# Side-chain swaps in an antibody Fv against an Acinetobacter Arm DNA-binding domain-containing protein

The target is an Arm DNA-binding domain-containing protein from Acinetobacter: MSLTEIKVRQAHCKEKTCFLSDEDGLSLKIEPNGRKSWSYRYTDPKTKKRRRIQLGLYPDLSLKKARQVRDDFRDNNFCFEKET

The starting heavy and light chains, each numbered sequentially: VH: EVQLQESGPSLVKPSQTLSLTCSVTGDSVRYGLLSWIRKFPGNKLEYMGYIFIYDIIHYHPSLKSRISITRDTSKNQYYLQLNSVTTEDTATYYCASRFLQVWGAGTTVTVSS VL: DIVLTQSPATLSVTPGDSVSLSCRASQSVGNRLHWYQQKSHESPRLLIKYASTLESGIPSRFSGSGSGTDFTLSINSVETEDFGMYFCQQNYEEPLTFGGGTKLEIK

Backbone model:
């Protein structure tokens, strides 16, 4: 289910870190202290291992820009998964 | 609208360092993906490398020993340095963002005595 | 390195003709093959991404097809502004590589 700007702004987790999913591997990570960051999770097509990277902090990185960075990472990361 | 413009010297002597700037308007370089590409005489294109978030950087293996790609978020610019140039580095140099969707106008660099 | 071989090297046509440009990869690149146009004294322009997806703002007379190793760029009813160089490019693996180009010129 896709996130909205309102959902992102209002998101809150009290006791432990939680994640709110957007689309295509992007999620909002929310820590109990109120810190929000963008997480991108994908399956490495070569090794089949699940990998995760933090894209940046909310609100410095908006929902719209986080989606753009996810797309750029996805498109470029596929190119560079081959080991030498 | 994102716009890119390359700038730098048009003539560089052999063995010197080529330094180019890519100025960006309409977006921030902090989170951007920026590539450098060059076109040789004879219309051959070579992908030189890119810089992305967290200074994730990749260089073409043939250039790895002498290329550097960096950025300055306060000036909203990307940079290319190519050390120890020869006449074979004579080309038109382009910066391109968002994985080659947006290209700068290009800048022609001649390496000659 | 993945070598992209474009053919023909030069294609001479009359405006109104329909044409196909070939790009062949030395190994499979899946659908990660993209097409660029470069007119004289201009920078390259993205036409087709992921083999067949038309970039926003590109005329519908352009289309792309293929997967794996064999790819085609098609132009239905060539217009005078279409003359120039056409390059394919793969982003399946490093180093990213371009084809040698096809020059589309007026007959």
């Amino acid at each position: 289910m896709s996130l909205t700007e309102i959902k992102v702004r209002q998101a809150h987790c009290k006791e432990k870190t939680c994640f709110l999913s957007d689309e295509d591997g992007l999620s909002l990570k929310i820590e109990p202290n109120g810190r929000k960051s963008w997480s991108y999770r994908y399956t490495d097509p070569k090794t089949k291992k699940r990998r995760r990277i933090q894209l940046g902090l909310y609100p410095d990185l908006s929902l719209k820009k986080a989606r753009q960075v996810r797309d750029d990472f996805r498109d470029n990361n596929f190119c560079f998964e081959k080991e030498t | 609208e994102v716009q890119l413009q390359e700038s730098g010297p048009s003539l560089v002597k052999p063995s010197q360092t080529l330094s180019l700037t890519c100025s960006v308007t309409g977006d921030s370089v902090r989170y951007g993906l920026l590539s450098w590409i060059r076109k040789f005489p004879g219309n051959k294109l070579e992908y030189m490398g890119y810089i992305f978030i967290y200074d994730i950087i990749h260089y073409h293996p043939s250039l790895k020993s002498r290329i550097s790609i960096t950025r300055d978020t306060s000036k909203n610019q990307y940079y290319l340095q190519l050390n120890s140039v020869t006449t074979e580095d004579t080309a038109t140099y382009y910066c391109a963002s968002r994985f080659l969707q947006v290209w700068g106008a290009g800048t022609t660099v001649t390496v000659s005595s | 390195d993945i070598v992209l071989t474009q053919s023909p090297a030069t294609l001479s046509v009359t405006p109104g003709d329909s044409v196909s440009l070939s790009c062949r990869a030395s190994q499979s690149v899946g659908n990660r093959l993209h097409w660029y146009q470069q007119k004289s004294h201009e920078s390259p322009r993205l036409l087709i991404k992921y083999a067949s997806t038309l970039e926003s703002g590109i005329p519908s007379r352009f289309s792309g097809s293929g997967s794996g190793t064999d790819f085609t760029l098609s132009i239905n009813s060539v217009e005078t502004e279409d003359f120039g160089m056409y390059f394919c490019q793969q982003n399946y693996e490093e180093p990213l590589t371009f084809g040698g180009g096809t020059k589309l010129e007026i007959k």

All structures and binding effects described here are computed, and however plausible, none has been measured.

1. The first variant carries heavy Y31L, and its predicted affinity decreases sharply. In the starting design, this CDR-H1 tyrosine lies against target G56, D60 and L61 and hydrogen-bonds to D60. With leucine, the model cannot place the antibody reliably, so there are no new contacts to compare. Leucine is hydrophobic but lacks both the flat ring and the hydroxyl, and either loss could matter. The starting design remains the working design.

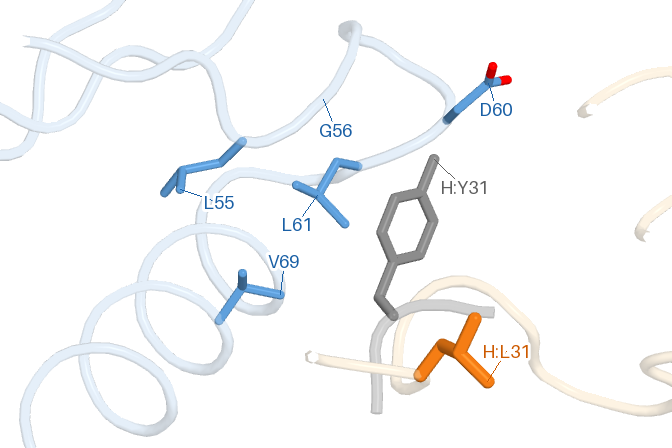
Heavy Y31L beside target G56, D60 and L61, with the old side chain in gray, the new one in orange and target residues in blue. In every panel, a dashed line is a polar contact in that particular model; the description keeps to bonds found in a majority of the models.

2. With light N91Y, in CDR-L3, the antibody is expected to be a weaker binder. The asparagine rests against target C79, whereas the tyrosine lies on target N76, and light L96 loses its own contact with C79. The larger ring may disturb the fit against this target loop. N91 stays.

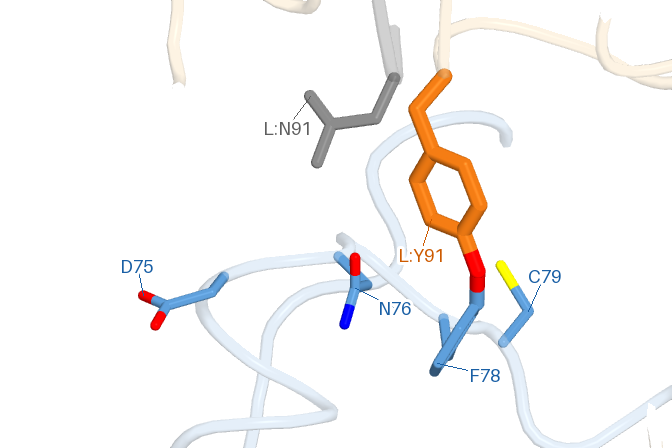
Light N91Y near target N76 and C79.

3. Heavy I53L and light R32E together make the antibody far less likely to bind, by the model. Heavy I53, in CDR-H2, sits on target L55 and V69. Light R32, in CDR-L1, touches target D75 and F78 and hydrogen-bonds to the D75 backbone. The variant yields no dependable structure. Glutamate near an aspartate could be repelled, and leucine branches differently from isoleucine, but the two effects cannot be separated. Neither swap is kept.

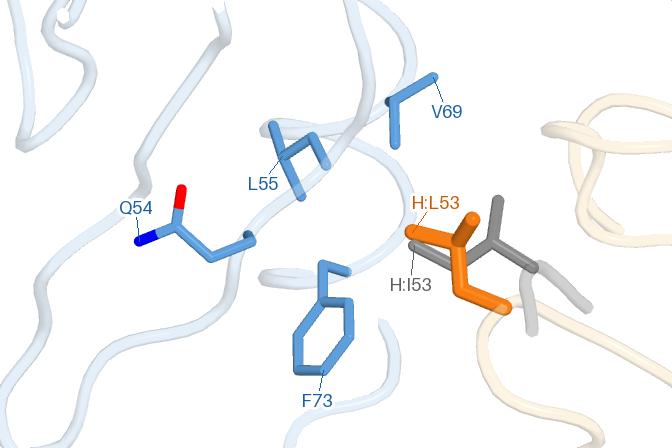
Heavy I53L beside target L55 and V69.

4. Heavy Y54H and heavy I56R are paired in CDR-H2, and predicted affinity increases. Histidine preserves the tyrosine's hydrogen bond to the backbone of target Q54, while its packing shifts from Q54 to target I53. Where heavy I56 only grazes target I53 and F73, arginine lies against both. Heavy R98 also settles onto target D72, its salt-bridge partner. Arginine's long chain plausibly reaches surface that isoleucine cannot, though neither swap can be credited alone. Both enter the working design.

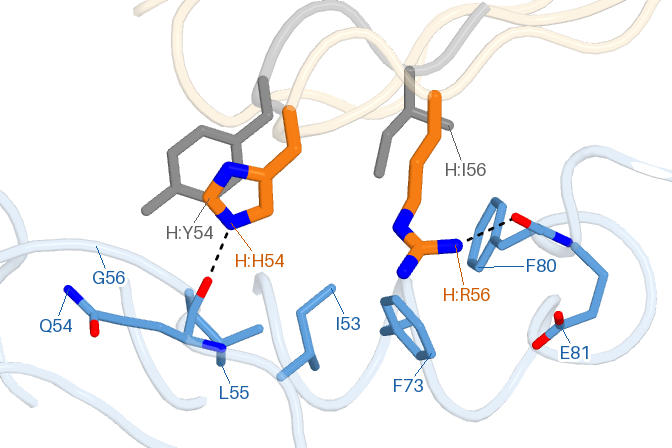
Heavy Y54H and I56R with target I53, Q54 and F73.

5. The heavy F52Y variant scores far below the working design. This CDR-H2 phenylalanine covers target V69, D72, F73 and F80, but tyrosine retains only F73 and F80. Heavy I53 also leaves target V69, although heavy Y31 picks up target L55. The added hydroxyl seems to fit poorly against this largely nonpolar patch, displacing the ring and its neighbor from the target helix. F52 is retained.

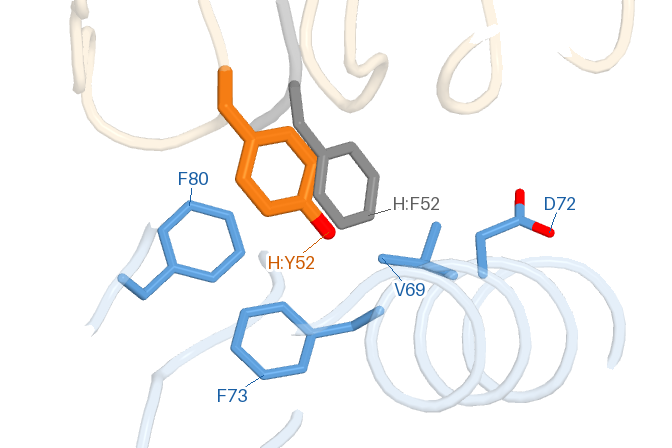
Heavy F52Y against target V69, D72, F73 and F80.

6. Heavy I53K is expected to give a much weaker binder. Lysine still touches target L55 and hydrogen-bonds to the backbone of target Q54, but it gives up V69. Heavy H54 loses its own bond to that backbone and its packing on target I53. A new salt bridge from heavy R30 to target D60 and a contact from light E94 to target C79 do not compensate. A charged side chain probably suits this hydrophobic site poorly, and the swap is dropped.

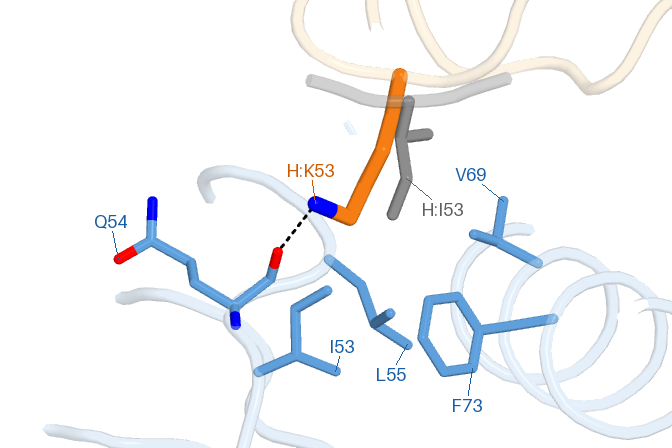
Heavy I53K among target Q54, L55 and V69.

7. Light L96K, in CDR-L3, makes the antibody more likely to bind, by the model. Leucine rests on target C79, while lysine hydrogen-bonds to target N76. Heavy Y50 now packs against N76 and hydrogen-bonds to it too, and heavy I53 extends its contact to target F73. The likely benefit is that both chains supply polar partners for the same target amide. K96 joins heavy H54 and R56 in the working design.

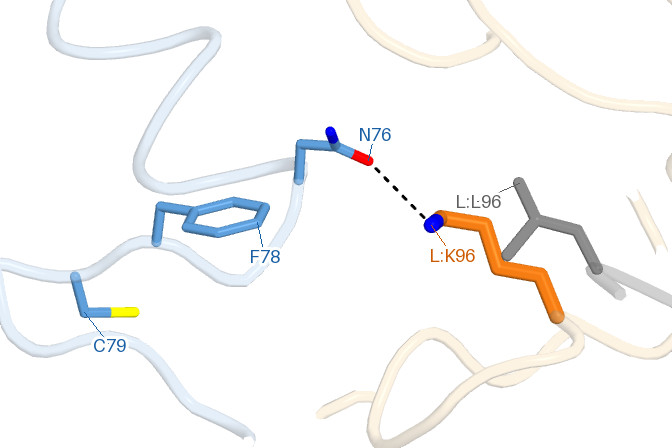
Light L96K near target N76 and C79.

8. With heavy I53N, predicted affinity probably decreases, though the result is uncertain. Asparagine trades the isoleucine's packing on target L55, V69 and F73 for a hydrogen bond to the L55 backbone, and heavy Y50 loses its bond to target N76. As with lysine, a backbone bond appears to be poor payment for nonpolar contact. The isoleucine stays.

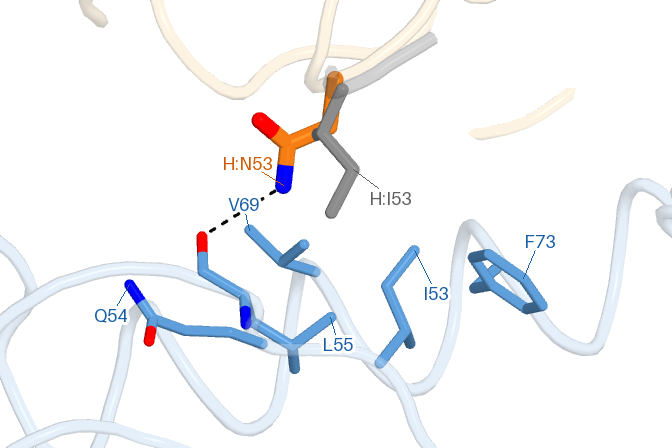
Heavy I53N beside target L55, V69 and F73.

9. A variant combining heavy Y50F and heavy F99Y scores below the working design. Without its hydroxyl, heavy residue 50 in CDR-H2 cannot hydrogen-bond to target N76, and the ring lies on target F80 instead. In CDR-H3, residue 99 moves from target D75 to N76. Light Y92 gains contact with target F78, while heavy I53 loses target F73. The missing bond to N76 is a plausible cause, but the pairing leaves this open. Both swaps are set aside.

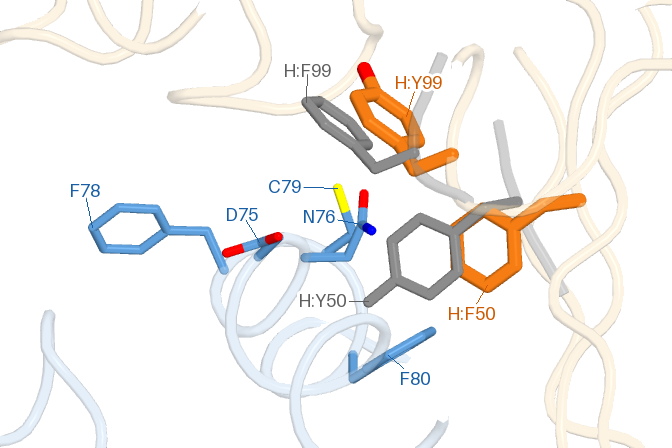
Heavy Y50F and F99Y with target D75, N76 and F80.

10. Heavy Y31F leaves predicted affinity about the same. Phenylalanine gives up the hydrogen bond to target D60 but lies against both D60 and L61. Set beside the large drop with leucine, this suggests that the aromatic ring matters here and the hydroxyl is dispensable. The working design keeps Y31.

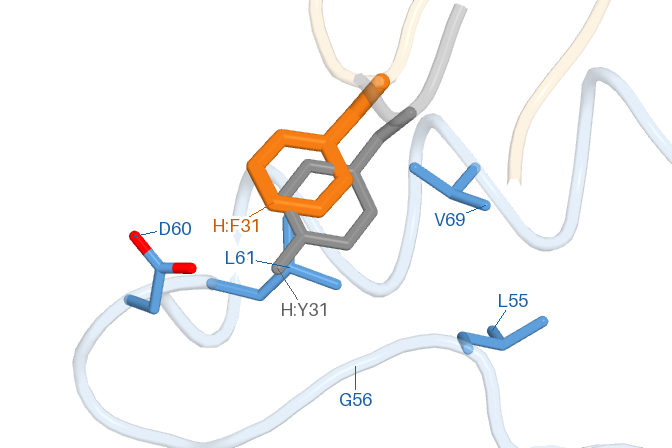
Heavy Y31F beside target D60 and L61.

11. Heavy F99K with light Y92L is expected to make a weaker binder. Where phenylalanine simply touches target D75, lysine forms a salt bridge with it and lies against target D72. However, heavy R98 loses its salt bridge and packing with D72, and heavy I53 loses target F73. In CDR-L3, the backbone hydrogen bond from light Y92 to target N77 fades to a glancing contact, while light R32 gains packing on target D75. The lysine may compete with R98 for the acidic patch, although the light swap could be responsible as well. Neither is carried forward.

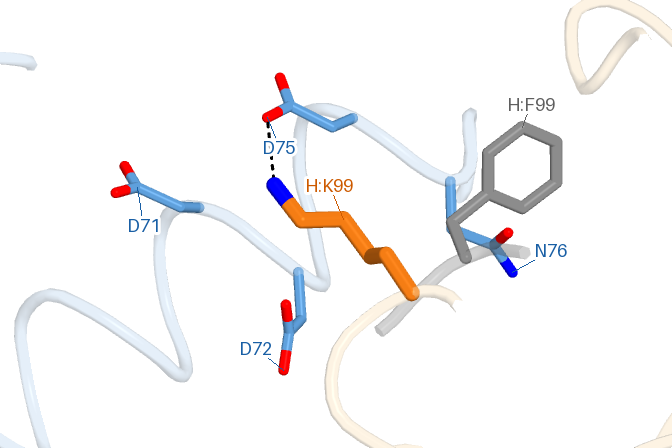
Heavy F99K near target D72 and D75.

12. The heavy F99N variant scores about level with the working design. The ring's contact with target D75 disappears, and asparagine only brushes target D75 and N76. That packing therefore seems to contribute little, so its loss alone is unlikely to explain the paired variants involving this position. F99 remains.

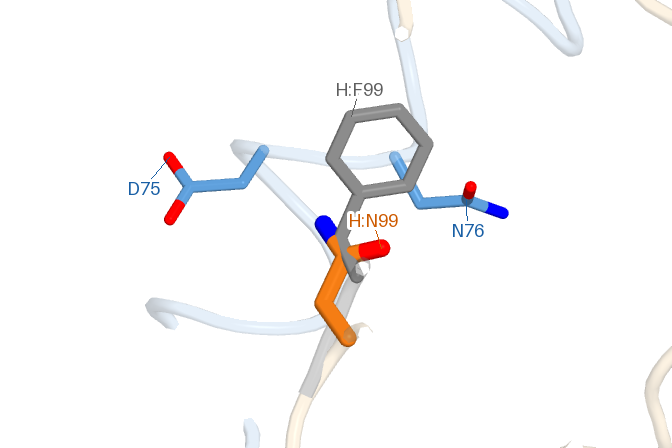
Heavy F99N near target D75 and N76.

13. Heavy L33R, in CDR-H1, sharply decreases predicted affinity. Leucine sits against target D72 and N76. Arginine leaves D72, forms a salt bridge with target D75, and both touches and hydrogen-bonds to N76, while light K96 loses its bond to N76. Attractive as the new contacts look, a long cation here may crowd a site that the lysine already serves. The swap is not adopted.

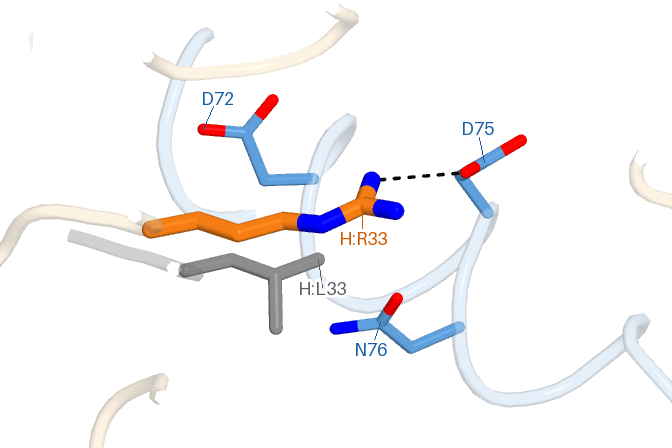
Heavy L33R with target D72, D75 and N76.

14. With heavy L33W, the antibody is less likely to bind, by the model. Tryptophan keeps the leucine's contacts with target D72 and N76 and adds D75. Its neighbors shift, however: heavy F52 exchanges target V69 for F78, heavy R56 loses target F73, and light K96 again loses its bond to target N76. Since both larger side chains break that bond, limited room is a reasonable shared explanation. L33 is kept.

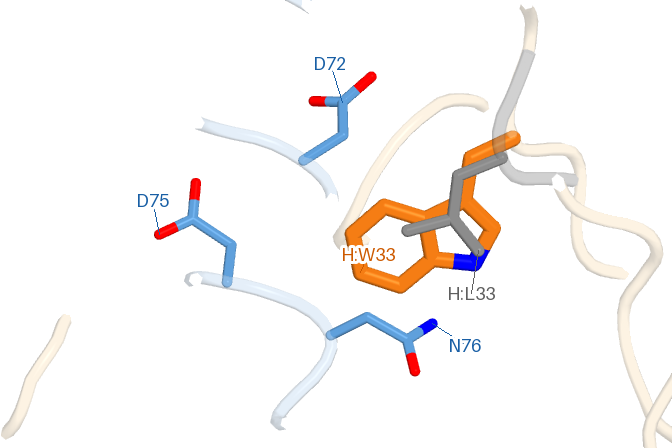
Heavy L33W with target D72, D75 and N76.

15. The light N91S variant scores below the working design. In that design, N91 hydrogen-bonds to the backbone of target D75. The shorter serine loses this bond and only skims target F78 and C79, and new packing between light Y50 and target D75 does not make up for it. With tyrosine also faring worse, the position appears to favor asparagine's intermediate size and polar amide. N91 stays.

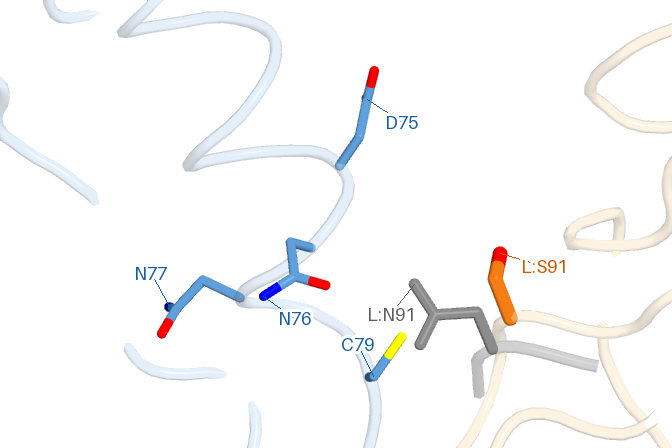
Light N91S near target D75 and C79.

The best design overall carries heavy Y54H, heavy I56R and light L96K. It is expected to be a much stronger binder than the starting design, and its interface is modelled with confidence.

Its sequences are: VH: EVQLQESGPSLVKPSQTLSLTCSVTGDSVRYGLLSWIRKFPGNKLEYMGYIFIHDRIHYHPSLKSRISITRDTSKNQYYLQLNSVTTEDTATYYCASRFLQVWGAGTTVTVSS VL: DIVLTQSPATLSVTPGDSVSLSCRASQSVGNRLHWYQQKSHESPRLLIKYASTLESGIPSRFSGSGSGTDFTLSINSVETEDFGMYFCQQNYEEPKTFGGGTKLEIK

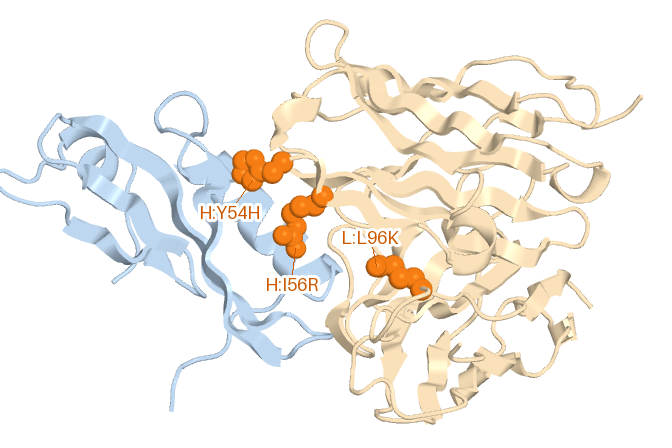
The final complex, with the target in pale blue, the antibody in pale orange and the side chains that differ from the start as orange spheres.

Against this target, the predictions favor close nonpolar packing on L55, V69 and F73, best supplied among the residues tried by phenylalanine at heavy 52 and isoleucine at heavy 53. Beside these, heavy H54 and R56 are favored as a pair, bonding to the target's Q54 backbone and Y42 side chain respectively. Heavy 31 calls for an aromatic ring against target D60 and L61, with or without a hydroxyl.

Around target D72 to N77, the predictions favor well-placed polar partners: heavy R98 for D72, light N91 and R32 for the D75 backbone, and light K96 with heavy Y50 for N76. Of these, only N91 and K96 are supported by single swaps. Heavy 33 does best as a modestly sized leucine, while heavy 99 tolerates a small polar residue in place of its ring.

The changes to avoid are a hydroxyl at heavy 52, charge and probably polarity at heavy 53, leucine at heavy 31, bulk at heavy 33, and a much larger or smaller residue at light 91. A new salt bridge or hydrogen bond tends not to improve the prediction when it displaces contacts that neighboring residues already make.